Nanobody variants against a bacterial cold-shock protein

The target is a bacterial cold-shock protein: MSGRFLTNSRRTGCVSIEPRGSEREEDRTLKERGLVKWFNAAKGYGFIQRDTGEDVFVHFTAIEMSGYRSLDEGTEVEYMLYQGPKGLLARDVIPAAVAVGD

The starting nanobody, numbered sequentially along its chain: EVQLVESGGGLVQPGGSLRLSCAASGRTDSINIEAWYRQAPGKGRELVAGIIMDVVEEYADSVKGRFTISRDNAKNTLYLQMNSLRPEDTAVYYCAAGRVDPSGPDLDDESMFSYWGQGTLVTVSS

Predicted structure:
């Protein structure tokens, strides 16, 4: 359950000793839920709609699942919300459990 | 309002390189998709390359590996680096900008772009 990002330190030609990447420990407690509004599996991107109505962009590399990373329209997902330079972005996207036929 | 101004076009020999720039001004906070289109003589306008949400880059098959789209967020400027130019790249190149349609952004759909530059001519010829 507790996940942490292992932040990559920047490298320079003149080596400096940097703290380990553990100081950016914890954003996962801020996950939101939303519904997949649209996802184009061939292009690898789409949108999640927040409960408040805003749209959040999702790229397939932000989807945490094994195998082919895609989302079905109308599926509930959990994700981390980020403010990008051009709008809201989703990271660490996980499909919520949905009972389908079973 | 957003205004787009292209620059960097010109005459170049086959195999050469050019870098196009598109400076954006005005209310650019509403812009989250950007693209380069081109129109060759006697042809319709076609997508060359685009950026969605400053995250996803797309390229027409005819330019993959030769052209690179990029942007400088601090300068609010979009670039197109064109390498290994061919005569068939001859066209007027247009910068386009818009706001992504949440129902399904498609860079090939010109209606997604509310703002267009005047174009800059690229001629690839011996």
């Amino acid at each position: 359950m507790s996940g942490r990002f292992l932040t990559n330190s920047r490298r320079t030609g003149c080596v400096s000793i940097e703290p380990r990447g553990s100081e950016r420990e914890e954003d996962r407690t801020l996950k939101e839920r939303g519904l997949v509004k649209w996802f184009n599996a061939a292009k690898g991107y789409g949108f999640i709609q927040r409960d408040t109505g805003e749209d959040v962009f999702v790229h397939f590399t932000a989807i945490e699942m094994s195998g082919y990373r895609s989302l079905d329209e109308g599926t509930e997902v959990e994700y981390m919300l980020y403010q990008g330079p051009k709008g809201l972005l989703a990271r660490d996207v996980i499909p919520a459990a949905v009972a389908v036929g079973d | 309002e957003v205004q787009l101004v292209e620059s960097g076009g010109g005459l170049v020999q086959p195999g050469g390189s050019l870098r196009l720039s598109c400076a954006a001004s005005g209310r650019t906070d509403s812009i989250n998709i950007e693209a380069w289109y081109r129109q060759a003589p006697g042809k319709g306008r076609e997508l060359v390359a685009g950026i969605i949400m400053d995250v996803v880059e797309e390229y027409a098959d005819s330019v993959k590996g030769r052209f690179t789209i990029s942007r400088d967020n601090a300068k609010n400027t979009l670039y197109l680096q064109m390498n290994s130019l061919r005569p068939e790249d001859t066209a007027v190149y247009y910068c386009a900008a818009g706001r992504v349609d949440p129902s399904g952004p498609d860079l090939d759909d010109e209606s997604m772009f509310s703002y267009w530059g005047q174009g800059t001519l690229v001629t690839v010829s011996s």

Every structure and every change in binding described here is a prediction, not a measurement.

The first mutant of the nanobody carries Asn32→Asp/Ile52→Val/Val100→Leu, and its predicted effect is neutral. In CDR1, Asp32 only grazes target Lys86, against which the asparagine rests. In CDR2, the smaller Val52 still meets target Tyr45 and Phe57, and in CDR3 the longer Leu100 reaches target Phe57 as well as Phe47. Binder Pro102 picks up target Trp38, while binder Met53 leaves target Leu89. These shifts may offset one another, and the starting sequence remains the working design.

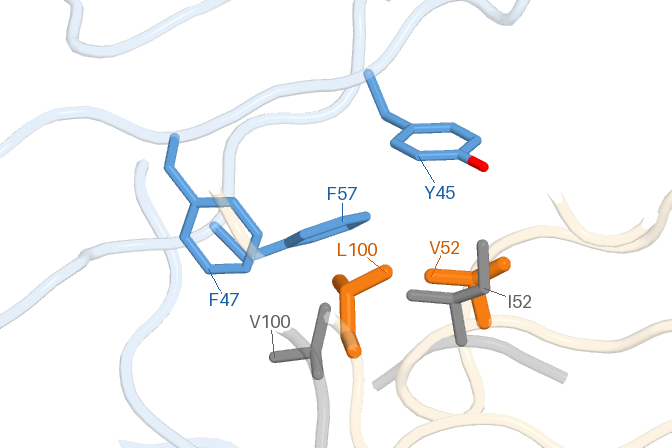
Val100→Leu and Ile52→Val beside target Tyr45, Phe47 and Phe57, with old side chains in gray, new ones in orange and target residues in blue. Here and below, any dashes link polar atoms that lie close in one sampled model; the text counts only contacts that most of the models share.

Ser103→Ala, in CDR3, performs on a par with the working design in silico. Serine and alanine both just brush target Trp38, so the hydroxyl probably contributes little. Ser103 stays.

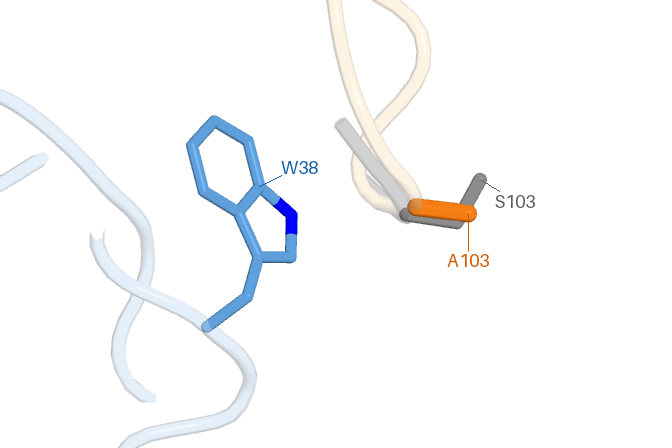
Ser103→Ala beside target Trp38.

Met53→Asp/Val56→Thr/Pro102→Arg gives a predicted loss and is dropped. In the working design, Met53 lies against target Phe57, Lys86, Gly87 and Leu89, Val56 against target Tyr45, Phe57 and His59, and Pro102 against target Lys37 and Asp55. The mutant cannot be placed reliably, so its contacts are unknown. Making CDR2 more polar where it covers aromatic rings is a plausible cost, though the arginine could also contribute.

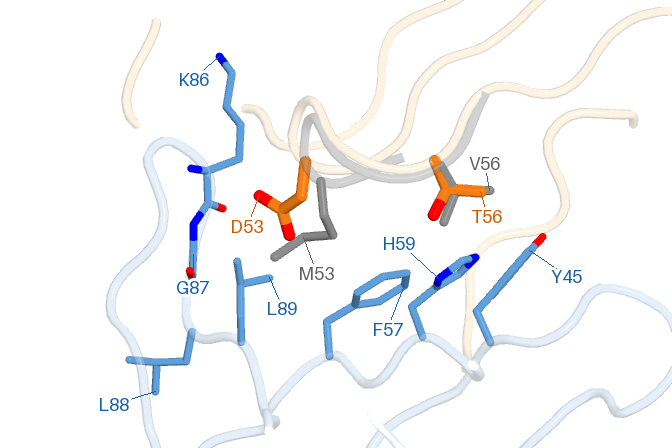
Met53→Asp and Val56→Thr, laid onto the working design's pose, near target Tyr45, Phe57, His59, Lys86 and Leu89.

Asn32→Lys/Met53→Glu/Pro105→Met underperforms in silico and is set aside. Its placement on the target is uncertain. Lys32 would bring a positive charge close to target Lys86, Glu53 would put a carboxylate by target Phe57 and Leu89, and Met105 replaces a CDR3 proline that sits on target Trp38. Burying a charge is generally costly, but the mutations cannot be judged separately.

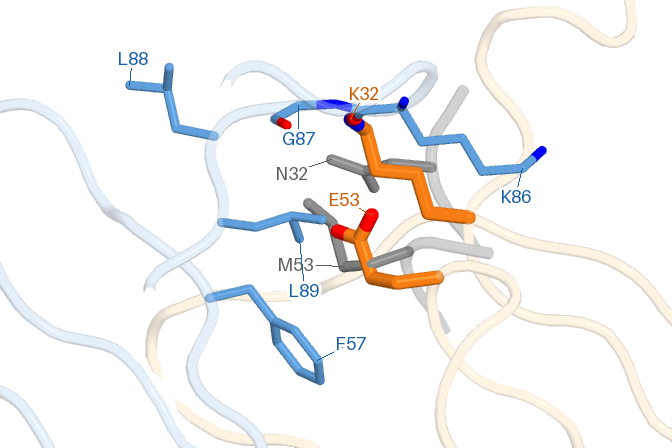
Met53→Glu and Asn32→Lys with target Phe57, Lys86, Gly87, Leu88 and Leu89.

With Ser114→Thr, predicted binding is essentially unchanged. Neither side chain at this CDR3 position makes a lasting contact with the target. Elsewhere, binder Asn32 stops resting against target Lys86, at no evident cost. The working design keeps its serine.

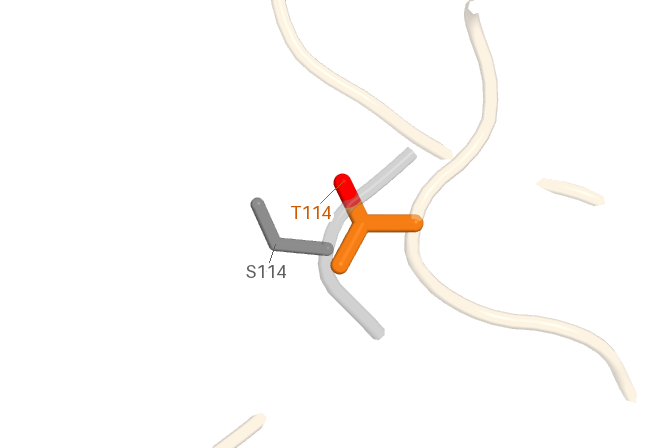
Ser114→Thr, with no target residue near enough to be drawn.

Pro105→Ile produces a large predicted gain. The proline contacts only target Trp38, whereas the isoleucine keeps that contact and extends to target Tyr45 and Phe47. As the only mutation, it takes the credit. A branched hydrocarbon side chain probably covers these aromatic faces better than the compact proline ring, and releasing proline's backbone constraint may also help the loop settle. This mutant becomes the working design.

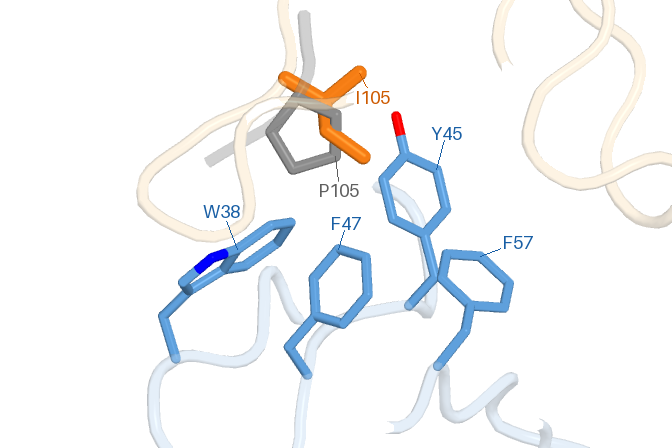
Pro105→Ile among target Trp38, Tyr45, Phe47 and Phe57.

For Ile52→Met/Asp54→Ser/Glu58→Leu, all in CDR2, the predicted effect is negative. Binder Glu58 forms a salt bridge with target Lys43 and a hydrogen bond to target Tyr45; leucine can make neither and lies against target His59 instead. Met52 retains target Tyr45 and Phe57, while position 54 moves from target Lys86 to Pro85. The nanobody shifts as a whole, with its Val55 trading target Phe57 and His59 for Tyr82 and its Val56 leaving target Tyr45. Glu58 may help hold the pose, though it is not tested alone. None of these mutations is kept.

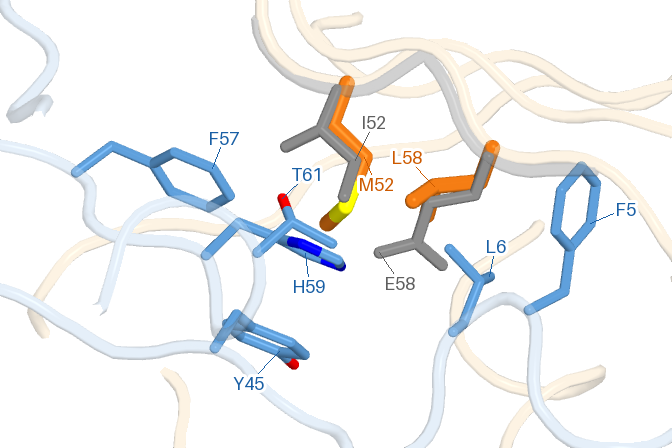
Glu58→Leu and Ile52→Met, with the old binder laid onto the new pose, near target Tyr45, Phe57, His59 and Thr61.

Glu58→Asn/Gly104→Lys underperforms by a wide margin in silico and is discarded. There is no dependable model of its complex. Asparagine is shorter than glutamate and uncharged, so it cannot preserve the salt bridge to target Lys43. Lysine replaces a CDR3 glycine that only skims target Trp38, and its share of the result is unknown.

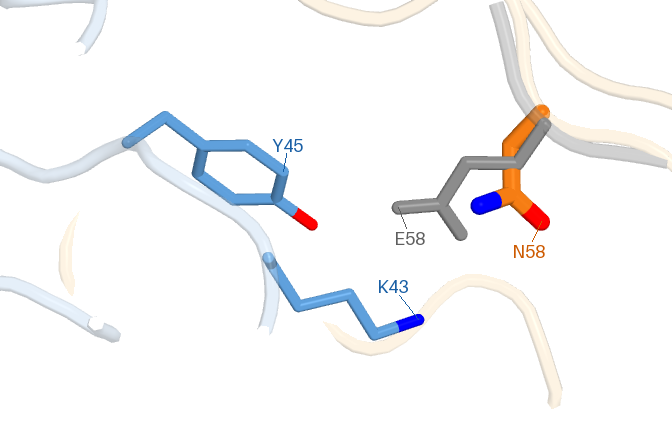
Glu58→Asn, laid onto the working design's pose, beside target Lys43 and Tyr45.

Thr28→Gln/Ile52→Arg/Pro102→Gly brings a large predicted loss, so the working design stands. The mutant's binding geometry is unresolved, leaving only the old contacts as a guide. Thr28, in CDR1, hardly reaches target Lys86. Pro102 now lies against target Phe47 and Asp55, and its backbone hydrogen-bonds to target Trp38. Ile52 sits on target Tyr45 and Phe57, and a long, charged arginine in that hydrophobic spot is a reasonable suspect.

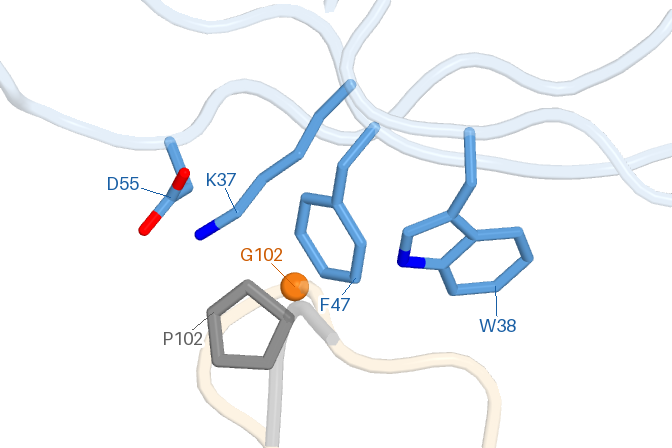
Pro102→Gly, laid onto the working design's pose, near target Lys37, Trp38, Phe47 and Asp55.

The predicted effect of Asn32→Tyr/Gly104→Asp is negative, and neither mutation is retained. Tyr32 meets target Lys86 as the asparagine does, and Asp104 makes fuller contact with target Trp38 than the glycine. However, binder Asp54 loses target Lys86 and binder Pro102 loses target Phe47. Those losses may matter, as may placing an acid on the part of the target that carries Glu73.

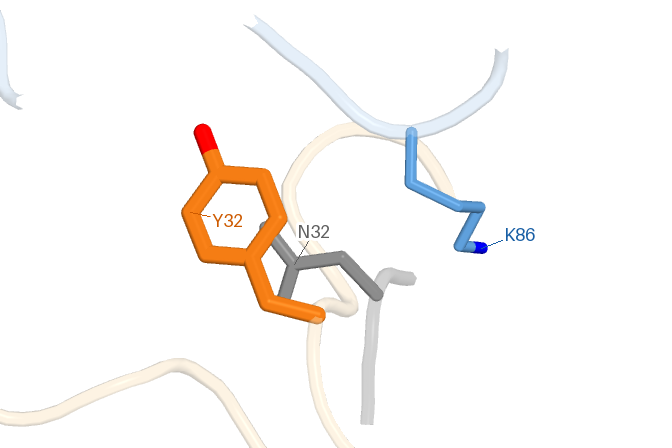
Asn32→Tyr beside target Lys86.

Thr28→Val/Ile31→Pro/Ile52→Met falls far behind the working design in silico and is dropped. Val28 gives up a marginal approach to target Lys86, Pro31 keeps the backbone hydrogen bond to that lysine, and Met52 still covers target Tyr45 and Phe57. The contacts do not explain a loss this large. Proline might strain CDR1, or the flexible methionine might fit less well than isoleucine.

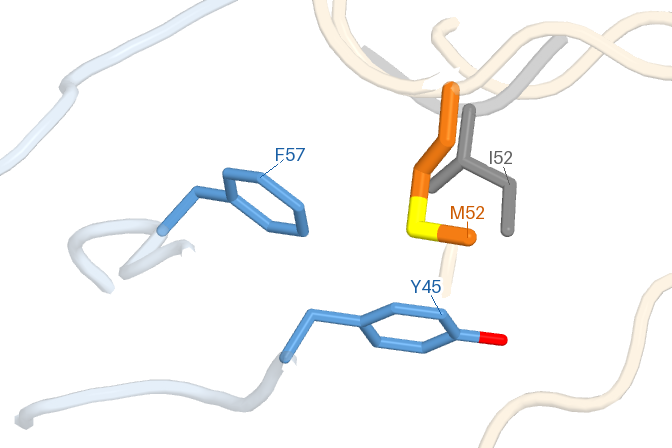
Ile52→Met beside target Tyr45 and Phe57.

Val55→Ile/Pro102→Gly/Gly104→Arg outperforms the working design in silico. Where Gly104 scarcely meets the target, Arg104 lies along target Trp38 and forms a salt bridge with target Glu73. Arginine suits such a site, since its flat, charged end can rest on a ring and pair with a carboxylate. Gly102 gives up the proline's contacts with target Phe47 and Asp55 but keeps the backbone hydrogen bond to Trp38, and the backbone of binder Ser103 now bonds to that tryptophan too.

In CDR2, Ile55 holds target Leu89 but loses Phe57 and His59. Target Lys86 gains binder Met53 as a neighbour while losing Asn32 and Asp54. The arginine's new interactions are an attractive explanation for the gain, but no mutant isolates them. All three mutations enter the working design.

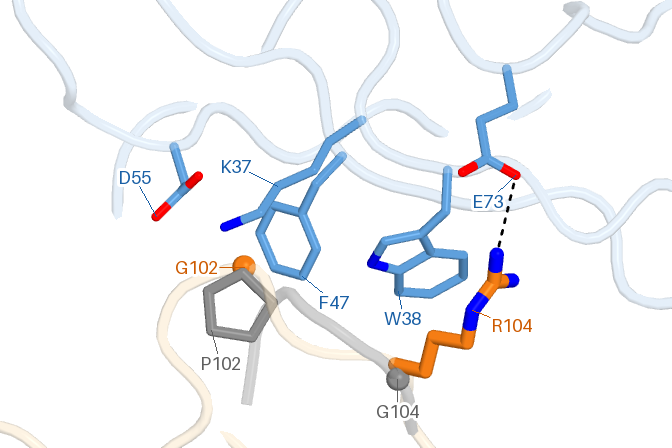
Pro102→Gly and Gly104→Arg with target Lys37, Trp38, Phe47, Asp55 and Glu73.

Ile31→Asp makes no appreciable difference to predicted binding. This CDR1 position hydrogen-bonds to target Lys86 through the backbone both before and after, which probably explains why so different a side chain is tolerated. Ile31 stays.

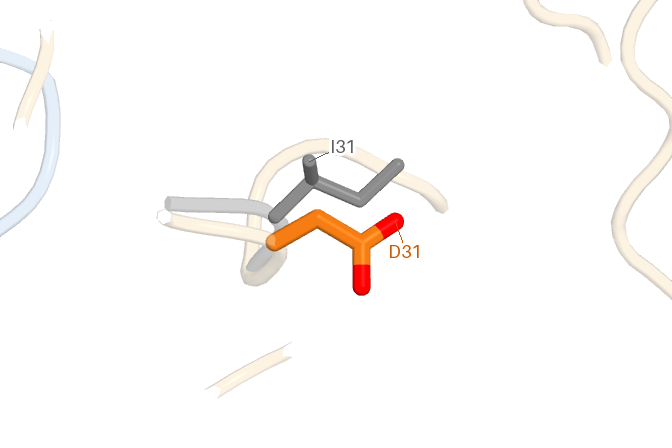
Ile31→Asp, with no target residue close enough to appear.

Glu58→Gln/Gly102→Asn has a strongly negative predicted effect and is not adopted. Glutamine is close to glutamate in size but lacks the charge, and Gln58 holds neither target Lys43 nor Tyr45. Asn102 touches target Lys37 and keeps its backbone bond to target Trp38, yet binder Ser103 and Arg104 lose their interactions with that tryptophan. Binder Ile31 also loses its bond to target Lys86, while framework Asn73 meets target Pro85. Either mutation could account for the damage.

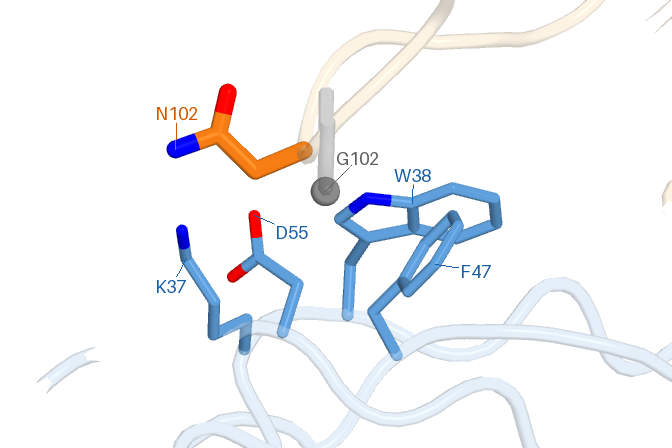
Gly102→Asn near target Lys37, Trp38, Phe47 and Asp55.

Gly102→Asn/Ser103→Asn shows a large predicted loss and is likewise set aside. Asn103 preserves the backbone bond to target Trp38, but Asn102 loses its own and leans on target Lys37. Binder Arg104 comes away from both Trp38 and Glu73 of the target. With Glu58 unchanged here, the recurring disturbance suggests that a side chain at 102 interferes with the loop shape that positions the arginine.

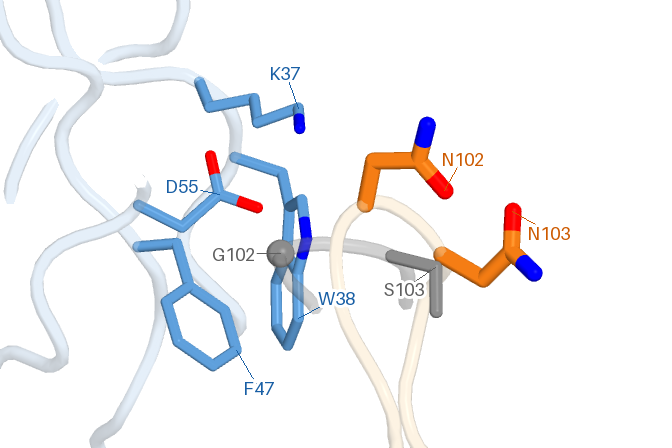
Gly102→Asn and Ser103→Asn with target Lys37, Trp38, Phe47 and Asp55.

In silico, Val100→Trp/Gly102→Ile underperforms heavily, and the working design is unchanged. Trp100 contacts target Phe47 as the valine does. Ile102 lacks the glycine's backbone bond and only brushes target Lys37, Trp38 and Asp55, and binder Arg104 again loses target Trp38 and Glu73. New contacts from binder Met53 to target Leu89 and from binder Ile105 to target Phe47 do not compensate. This fits a need for glycine at 102 when Arg104 is present, though the bulky tryptophan may add a cost.

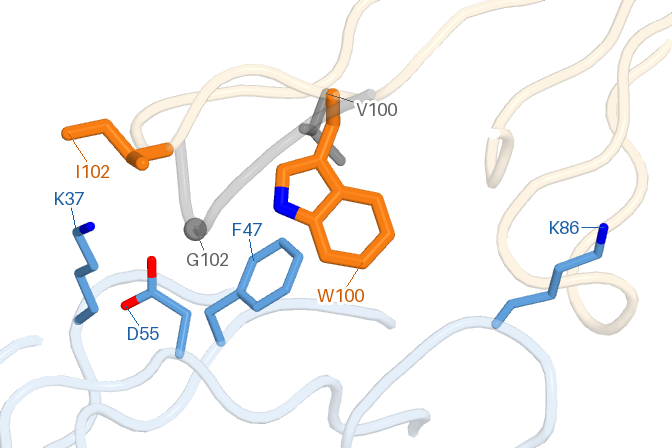
Gly102→Ile and Val100→Trp near target Lys37, Phe47, Asp55 and Lys86.

Glu57→Thr/Val100→Leu yields a predicted gain, and both mutations join the working design. Position 57, in CDR2, has no persistent target contact with either side chain, and Leu100 sits on target Phe47 like the valine. Elsewhere, binder Asn32 returns to target Lys86 and hydrogen-bonds to its backbone. The contacts at the mutated positions do not explain the gain. Leucine may fill the space by Phe47 better in this loop, but it is also part of the neutral first mutant, so neither mutation can be credited alone.

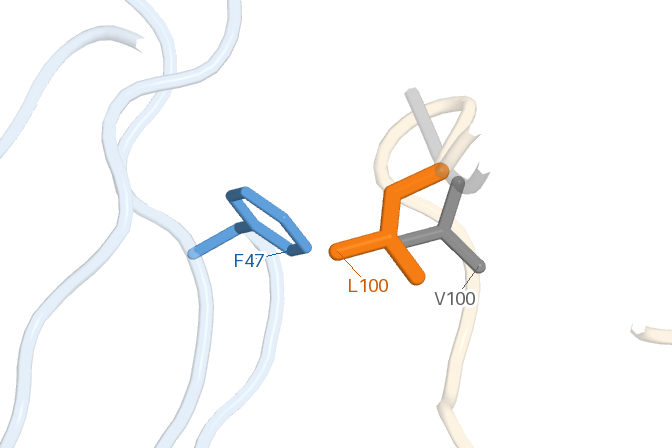
Val100→Leu beside target Phe47.

The best design overall carries Val55→Ile/Glu57→Thr/Val100→Leu/Pro102→Gly/Gly104→Arg/Pro105→Ile. It far outperforms the starting nanobody in silico, and its interface is modelled with confidence. Its sequence is: EVQLVESGGGLVQPGGSLRLSCAASGRTDSINIEAWYRQAPGKGRELVAGIIMDIVTEYADSVKGRFTISRDNAKNTLYLQMNSLRPEDTAVYYCAAGRLDGSRIDLDDESMFSYWGQGTLVTVSS

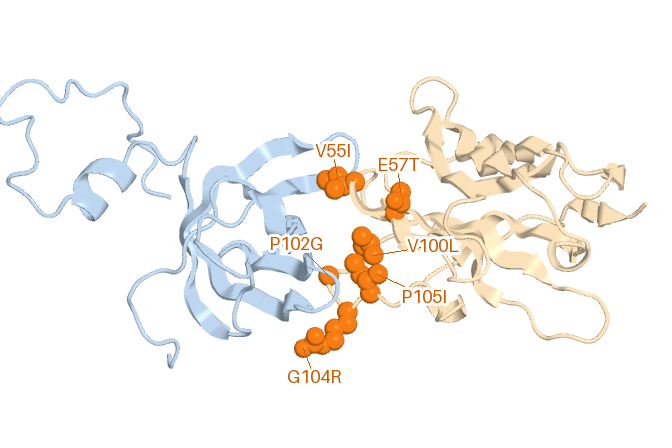
The whole final complex, with the target in pale blue, the binder in pale orange and the side chains that differ from the start as orange spheres.

The predictions favor a binder that covers the aromatic face of the target's strands with aliphatic side chains. The clearest case is isoleucine at binder position 105, which lies on target Trp38 and Tyr45 in the final model. Binder Leu100 covers target Phe47, while Ile52, Met53, Ile55 and Val56 of CDR2 together cover target Tyr45, Phe57, His59 and Leu89.

Around this patch, the models favor matched charges: binder Glu58 with target Lys43, plus its hydrogen bond to target Tyr45, and binder Arg104 against target Trp38 and Glu73. Alongside that arginine they prefer glycine at 102, with the backbones of 102 and 103 bonded to target Trp38. CDR1 holds target Lys86 through Asn32 and the backbone of position 31. Binder positions 31, 103 and 114 each tolerate the single substitution tried there.

The predictions argue against charged residues at binder positions 52 and 53, methionine at 52, replacement of Glu58, and asparagine or isoleucine at 102 once Arg104 is in place. Each of these cautions rests on mutants with several mutations, so they are less certain than the predicted benefit of Ile105.